# Swaps in an antibody Fv modelled against a Roseivivax AraC family regulator

The target was an AraC family transcriptional regulator from Roseivivax, possibly a single domain of it.

Target sequence: MPPSTGVLVVEDEPIIALDMSCELRLAGWGVVGPALSLDHARRLLLNEGFRVALLDVNVGDETSFDFARACRSEGIAVIFMTGYSRAILPEDLADSVLLRKPVQMSELRAALAG

Starting Fv, numbered sequentially along each chain: VH: EVQLQQSGPVLVKPGASVKISCKASGYTFTSAKMHWVRQSNGKSLEWIGRINPVTDVTSYKHNFKDKASLTVDKSSSTAYMELHSLTSEDSAVYYCARGPIDYWGQGTTLTVSS VL: QAVVTQESALTTSPGETVTLTCRSSTGAITTGNFVNWVQEKPDHLFTGLIAGTTDRVPGVPARFSGSLIGDKAALTITGAQTEDEAIYFCALISLSETVFGGGTKLTVL

Co-folded model of the target and the binder:
Amino acid sequence: MPPSTGVLVVEDEPIIALDMSCELRLAGWGVVGPALSLDHARRLLLNEGFRVALLDVNVGDETSFDFARACRSEGIAVIFMTGYSRAILPEDLADSVLLRKPVQMSELRAALAG
Amino acid sequence: EVQLQQSGPVLVKPGASVKISCKASGYTFTSAKMHWVRQSNGKSLEWIGRINPVTDVTSYKHNFKDKASLTVDKSSSTAYMELHSLTSEDSAVYYCARGPIDYWGQGTTLTVSS
Amino acid sequence: QAVVTQESALTTSPGETVTLTCRSSTGAITTGNFVNWVQEKPDHLFTGLIAGTTDRVPGVPARFSGSLIGDKAALTITGAQTEDEAIYFCALISLSETVFGGGTKLTVL
């Protein structure tokens, strides 16, 4: 993985998770996971080193909001992916970067550069 | 093969500080968090804390937050633990362990004696 | 504050199956928990066996397996060998802390 950048991808749709991971690797990013569930994501957070998490807002039957808070407590920047508006984000997460699905690679690259 | 090589045994007086090193090889250093654990003569294991080598953010068990300071040097793939204000009760064997606490260093014996 | 409890000692014989258990004072251990198993051999030699409750660390012999049994985490050694005589610790891992059990001394006679 690139030494300066690892991106955790949390997406419960396997084909989407794979496609995003491949695109990130082609763009020069290391990929942690991808995680298809929040249980898997929590295991990666406990054990892996990374600084950015790319999170679907809904993963299985849960929102990713508590996981996002755990990431931020570890110094990890959170980028949400959603088909919904920013209004769905809780107040303490409302300033998070948000990408509208379907996520375009140019938007993802811009979010990771910021 | 993953290896964690720790610095040698240390004998110090009460009140001193000591810095223990843990040099990692056989994996990408920044891909995994580093944990620190001690074992006292009563054979119990105590988790001291962990560090995210990408963000430098640390987490400590409450009773160690004023006792231990964890750092990393990414360029040398080395994790460090500094222990402060040592007393005889800090005499133990100290270990680094890679997250997910799968590979352990050989241990560093610390003796605090007047 | 969680307390993790293990059997203090167990005895087995070569070729036998033995199961070590790990219980948390804060409730049942479930698939939402993460439990590691670590082996300590003489001269403070620590080796991870199981990470994440069920996942065998690469290079660990297949006779070691991790599982959930009822409300406990378990380490099973299927076909114990004399070199398996060691102290075995479980660790309950969370974002706020890691809590080790007191260790089980396994004797293989």

Every structure and outcome here was computed, and nothing was measured in a laboratory.

## Trial 1: heavy V57I

Heavy V57, in CDR-H2, rested against E74 on a target helix. Isoleucine there was predicted to be tolerated, with no real change, and the starting design remained the current lead. I57 met the same glutamate, so its extra carbon apparently found nothing more to do.

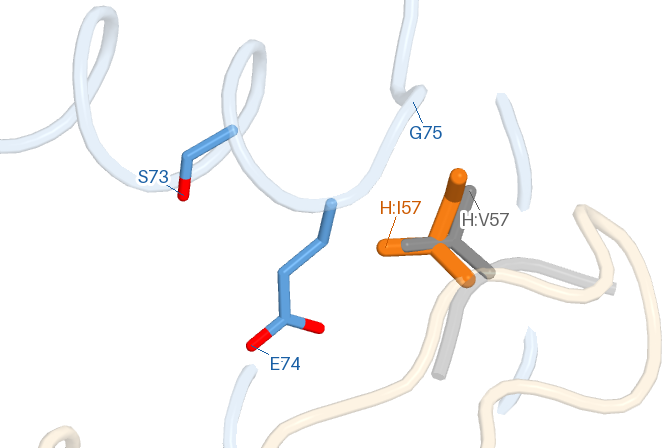
Heavy V57I near target S73, E74 and G75, with the old side chain gray, the new one orange and target residues blue. These views use one predicted model apiece and draw its polar contacts as dashes; some don't hold up in repeat predictions, and the text doesn't count them.

## Trial 2: heavy R50K

Heavy R50, also in CDR-H2, formed a salt bridge with target E74. The swap to lysine was predicted to be neutral and was not kept. K50 made the same bridge, suggesting that either long, positively charged side chain could serve.

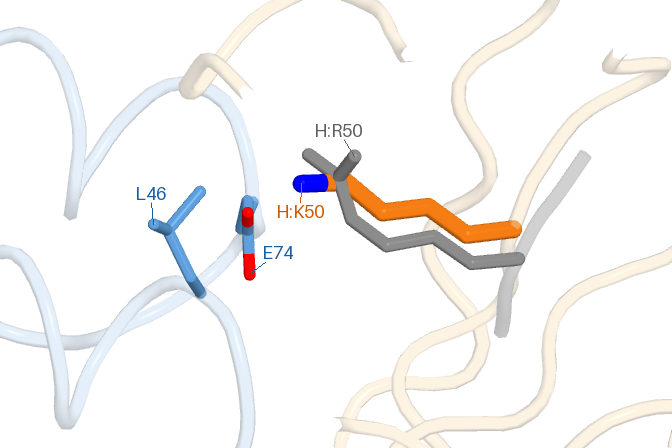
Heavy R50K with target L46 and E74.

## Trial 3: heavy G99I

In CDR-H3, heavy G99 only grazed target N47. Putting isoleucine in its place was predicted to be damaging, so glycine stayed. I99 did press against N47, but heavy K33 lost contact with target E48, heavy N52 lost its hydrogen bond to the target F50 backbone, and heavy T55 left target R51. The branched side chain probably wedged the surfaces apart.

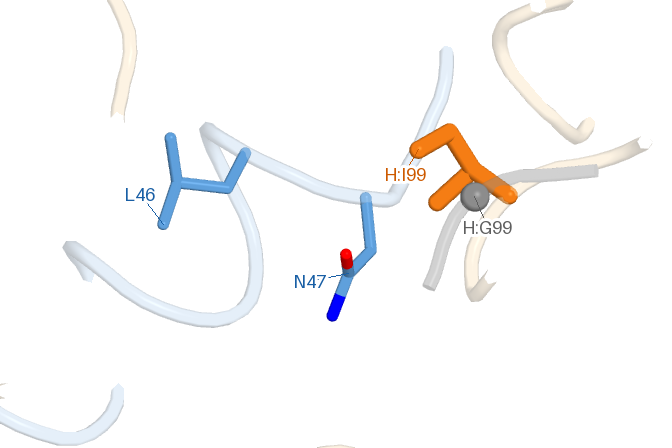
Heavy G99I beside target L46 and N47.

## Trial 4: heavy V57Y

Heavy V57, lying against target E74, was exchanged for tyrosine. The ring was predicted to be tolerated without benefit, leaving the current lead unchanged. Y57 touched target S73 and E74 and hydrogen-bonded to the S73 backbone, while heavy T55 slipped off target G75. The gain and the loss may have cancelled.

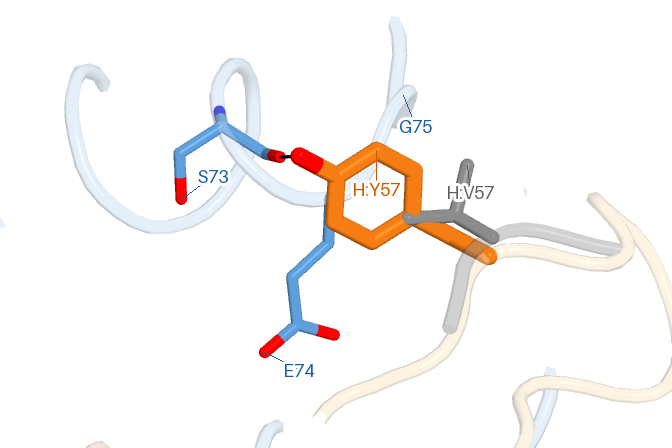
Heavy V57Y alongside target S73, E74 and G75.

## Trial 5: heavy G99F

Phenylalanine replaced heavy G99, which had been in marginal contact with target N47. This swap was predicted to be severely damaging and was dropped. The complex could not be modelled reliably, so no new contacts could be read. Taken with the isoleucine result, this suggested too little room near N47 for a bulky group.

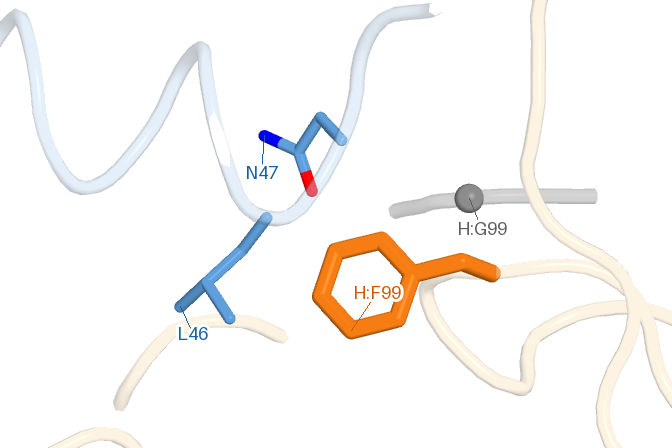
Heavy G99F with target L46 and N47.

## Trial 6: heavy T55W/light S94Y

Heavy T55, in CDR-H2, lay against target R51 and G75 and hydrogen-bonded to the E74 backbone. Light S94, in CDR-L3, just brushed target L46. Together, the aromatic replacements were predicted to be highly damaging, and neither was retained. No trustworthy binding arrangement emerged. Tryptophan might have crowded the snug site of T55 and removed its hydroxyl bond, but the tyrosine could also have been responsible.

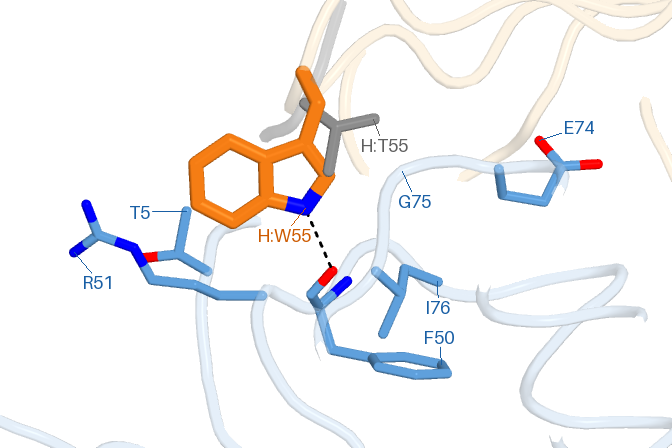
Heavy T55W among target T5, F50, R51, E74, G75 and I76.

## Trial 7: heavy T28E/light I93T

Heavy T28, in CDR-H1, had no lasting contact with the target, while light I93, in CDR-L3, leaned on target L46. The pair was predicted to be advantageous, and both swaps entered the current lead. E28 still made no consistent contact, T93 still met L46, and heavy K33 now reached L46 too. A smaller residue at light 93 may have let the surfaces settle, but the contacts gave no clear explanation, and neither swap was tested alone.

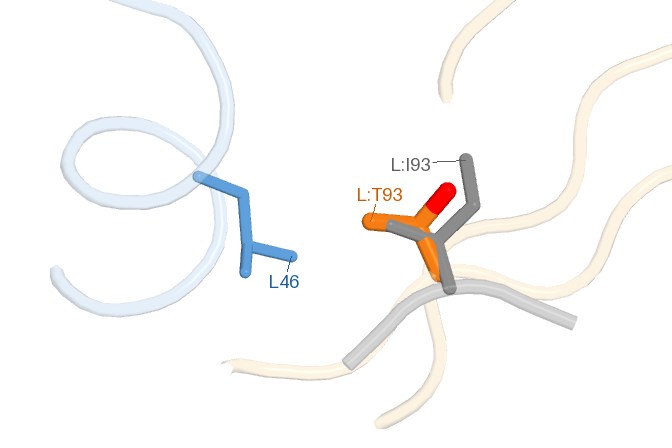
Light I93T next to target L46.

## Trial 8: heavy A32K

Heavy A32, in CDR-H1, skimmed target N47, E48 and G49, where a helix ran into a loop. Lysine was predicted to be advantageous here and was carried forward. K32 lay along E48 and formed a salt bridge with it. The likely reason for the gain was that lysine supplied both the reach and the opposite charge that alanine lacked.

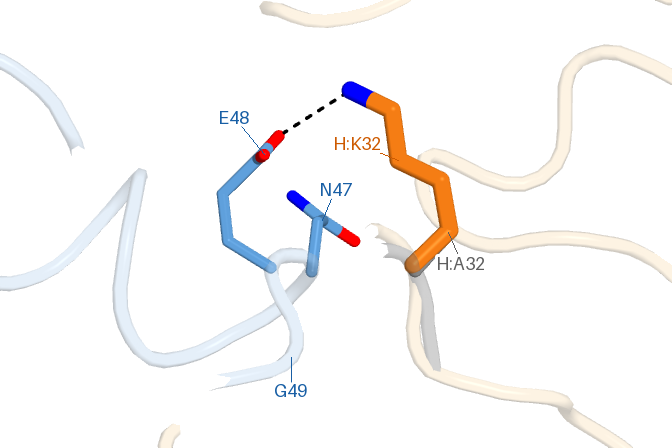
Heavy A32K facing target N47, E48 and G49.

## Trial 9: heavy R50Y

Heavy R50, the salt-bridge partner of target E74, was changed to tyrosine. The effect was predicted to be damaging, and arginine remained. Y50 touched target L46 and E74 and offered the latter a hydrogen bond in place of the charge pair. The light chain also lost contacts along the target helix: the backbone of light T31 with R43, light F34 with N47, and light L95 with L45. Since lysine had been tolerated, the missing charge, the rigid ring or both probably accounted for the decline.

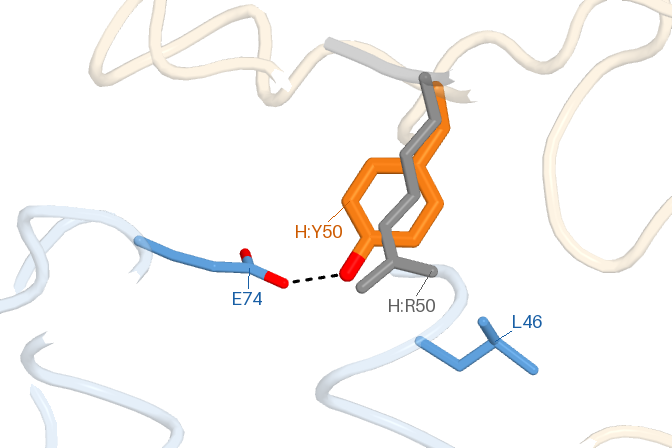
Heavy R50Y with target L46 and E74.

## Trial 10: heavy V54Q

Heavy V54, in CDR-H2, sat against the target loop at G49, F50 and R51. The change to glutamine was predicted to be advantageous, making this design the current lead. Q54 kept those contacts and hydrogen-bonded to the backbone of target S4 and G6, near the N-terminus. Heavy H35 also gained a hydrogen bond to target N47. The longer side chain, tipped with an amide, probably helped by reaching backbone groups that valine could not bond to.

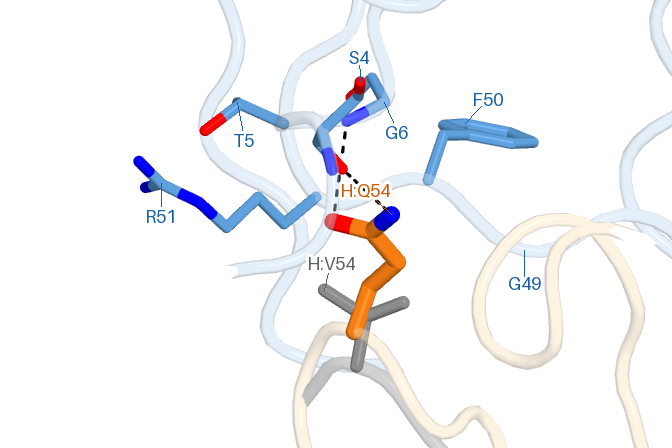
Heavy V54Q amid target S4, T5, G6, G49, F50 and R51.

## Trial 11: light L95M

Light L95, in CDR-L3, made hydrophobic contact with target L45 and L46. Methionine was predicted to be tolerated, though no better, and was not adopted. M95 only glanced off L46, and the hydrogen bond from the light T31 backbone to target R43 disappeared. That these losses cost so little suggested that this part of the interface bore a modest load.

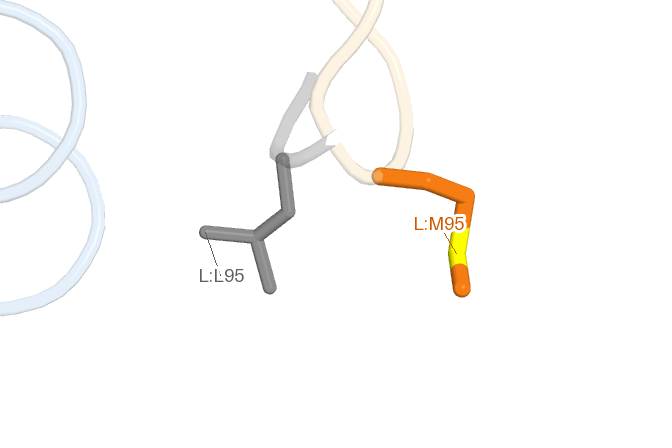
Light L95M, with the old binder overlaid on the new pose and no target residue near enough to draw.

## Trial 12: heavy Q54T

Threonine replaced heavy Q54, which had bonded to the backbone of target S4 and G6 while resting on G49, F50 and R51. This swap was predicted to be strongly damaging, so the current lead kept glutamine. T54 still touched G49 and F50 and hydrogen-bonded to the F50 backbone, but it no longer engaged S4, G6 or R51. Polarity alone seemed insufficient: threonine, like valine, was probably too short to span the site.

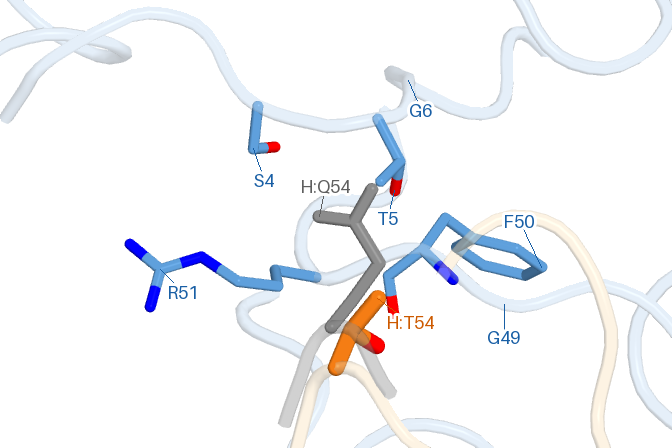
Heavy Q54T with target S4, T5, G6, G49, F50 and R51.

## Trial 13: heavy H35Q

Heavy H35, in CDR-H1, was hydrogen-bonded to target N47. Its exchange for glutamine was predicted to be neutral, and histidine stayed. Q35 had only faint contact with target L46 and N47. The heavy R50 bridge to target E74 and the light T31 bond to target R43 were lost, while light F34 gained contact with target R42. None of the lost bonds appeared essential in this design.

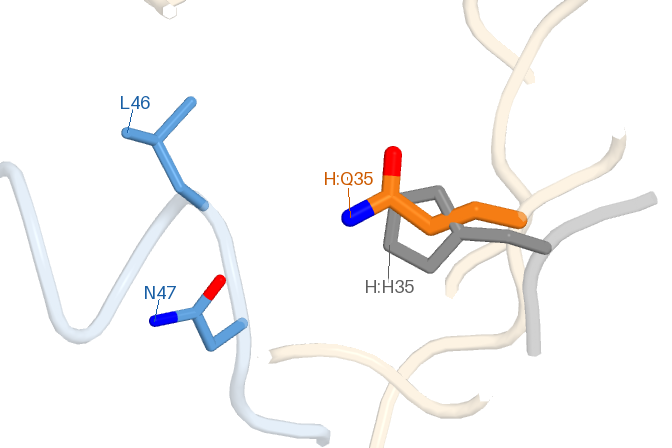
Heavy H35Q near target L46 and N47.

## Trial 14: heavy G99A

Heavy G99, still hardly in contact with target N47, became alanine. The added methyl group was predicted to be advantageous and joined the current lead. A99 nestled against N47, heavy N52 gained a hydrogen bond to target E74, and heavy T55 reached target I76. Meanwhile, heavy H35 lost its bond to N47, heavy R50 its bridge to E74, and light T31 its bond to target R43. Alanine probably filled a gap too small for isoleucine or phenylalanine, although those had been tried on the starting design.

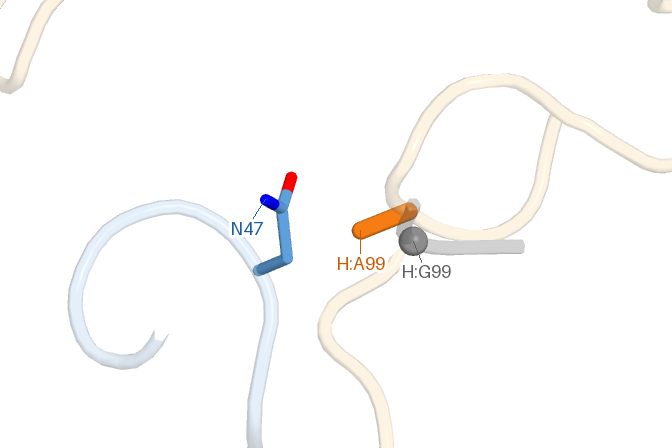
Heavy G99A beside target N47.

## Trial 15: light G52R

Light G52, in CDR-L2, made no regular contact with the target. Arginine at this position was predicted to be damaging and was discarded. R52 scarcely reached target N47, and light F34 lost its contact with that residue, although heavy T30 picked up target P3. A large charged group without an acidic partner may have unsettled the fit, but the contacts left the cause uncertain.

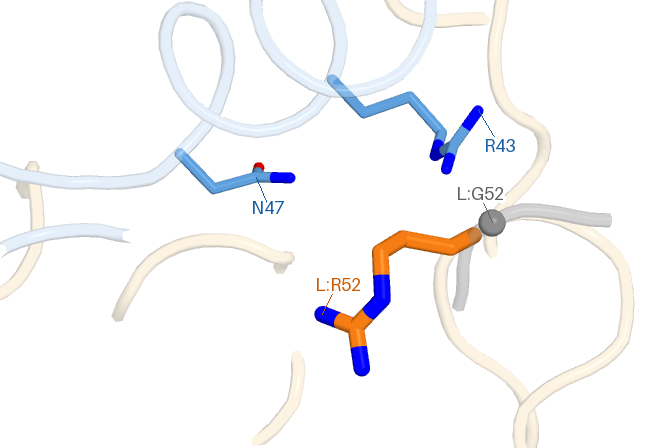
Light G52R with target R43 and N47.

## The resulting design

The best design was the one from trial 14, carrying heavy T28E/A32K/V54Q/G99A and light I93T. It was predicted to be far better than the start, with a confidently modelled interface.

Final Fv: VH: EVQLQQSGPVLVKPGASVKISCKASGYEFTSKKMHWVRQSNGKSLEWIGRINPQTDVTSYKHNFKDKASLTVDKSSSTAYMELHSLTSEDSAVYYCARAPIDYWGQGTTLTVSS VL: QAVVTQESALTTSPGETVTLTCRSSTGAITTGNFVNWVQEKPDHLFTGLIAGTTDRVPGVPARFSGSLIGDKAALTITGAQTEDEAIYFCALTSLSETVFGGGTKLTVL

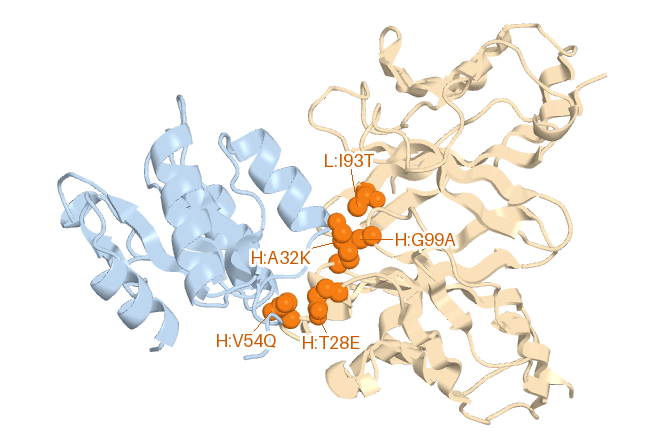
The whole final complex, with the target pale blue, the binder pale orange and side chains that differ from the start as orange spheres.

## What the predictions favored

The modelled interface centered on target L45 to R51 and E74 to I76, held mainly by the heavy chain. The predictions favored a long, positively charged side chain at heavy 32 to pair with target E48, a long amide at heavy 54 to reach the backbone of target S4 and G6, and just a methyl group at heavy 99 against target N47.

Heavy S31, K33 and N52 hydrogen-bonded to the target backbone, K33 also paired with target E74, and heavy P100 and light F34 added surface contact. These were never varied, so their importance was only inferred. Heavy 50 suited arginine or lysine, even though its salt bridge was absent from the final model. Heavy 57 accepted valine, isoleucine or tyrosine, heavy 35 accepted histidine or glutamine, and light 95 accepted leucine or methionine.

The predictions disfavored bulk at heavy 99, short branched residues at heavy 54, tyrosine at heavy 50, arginine at light 52, and the combined aromatic swaps at heavy 55 and light 94. Overall, they favored side chains just long enough to reach a complementary charge or backbone group without crowding the contacts already in place.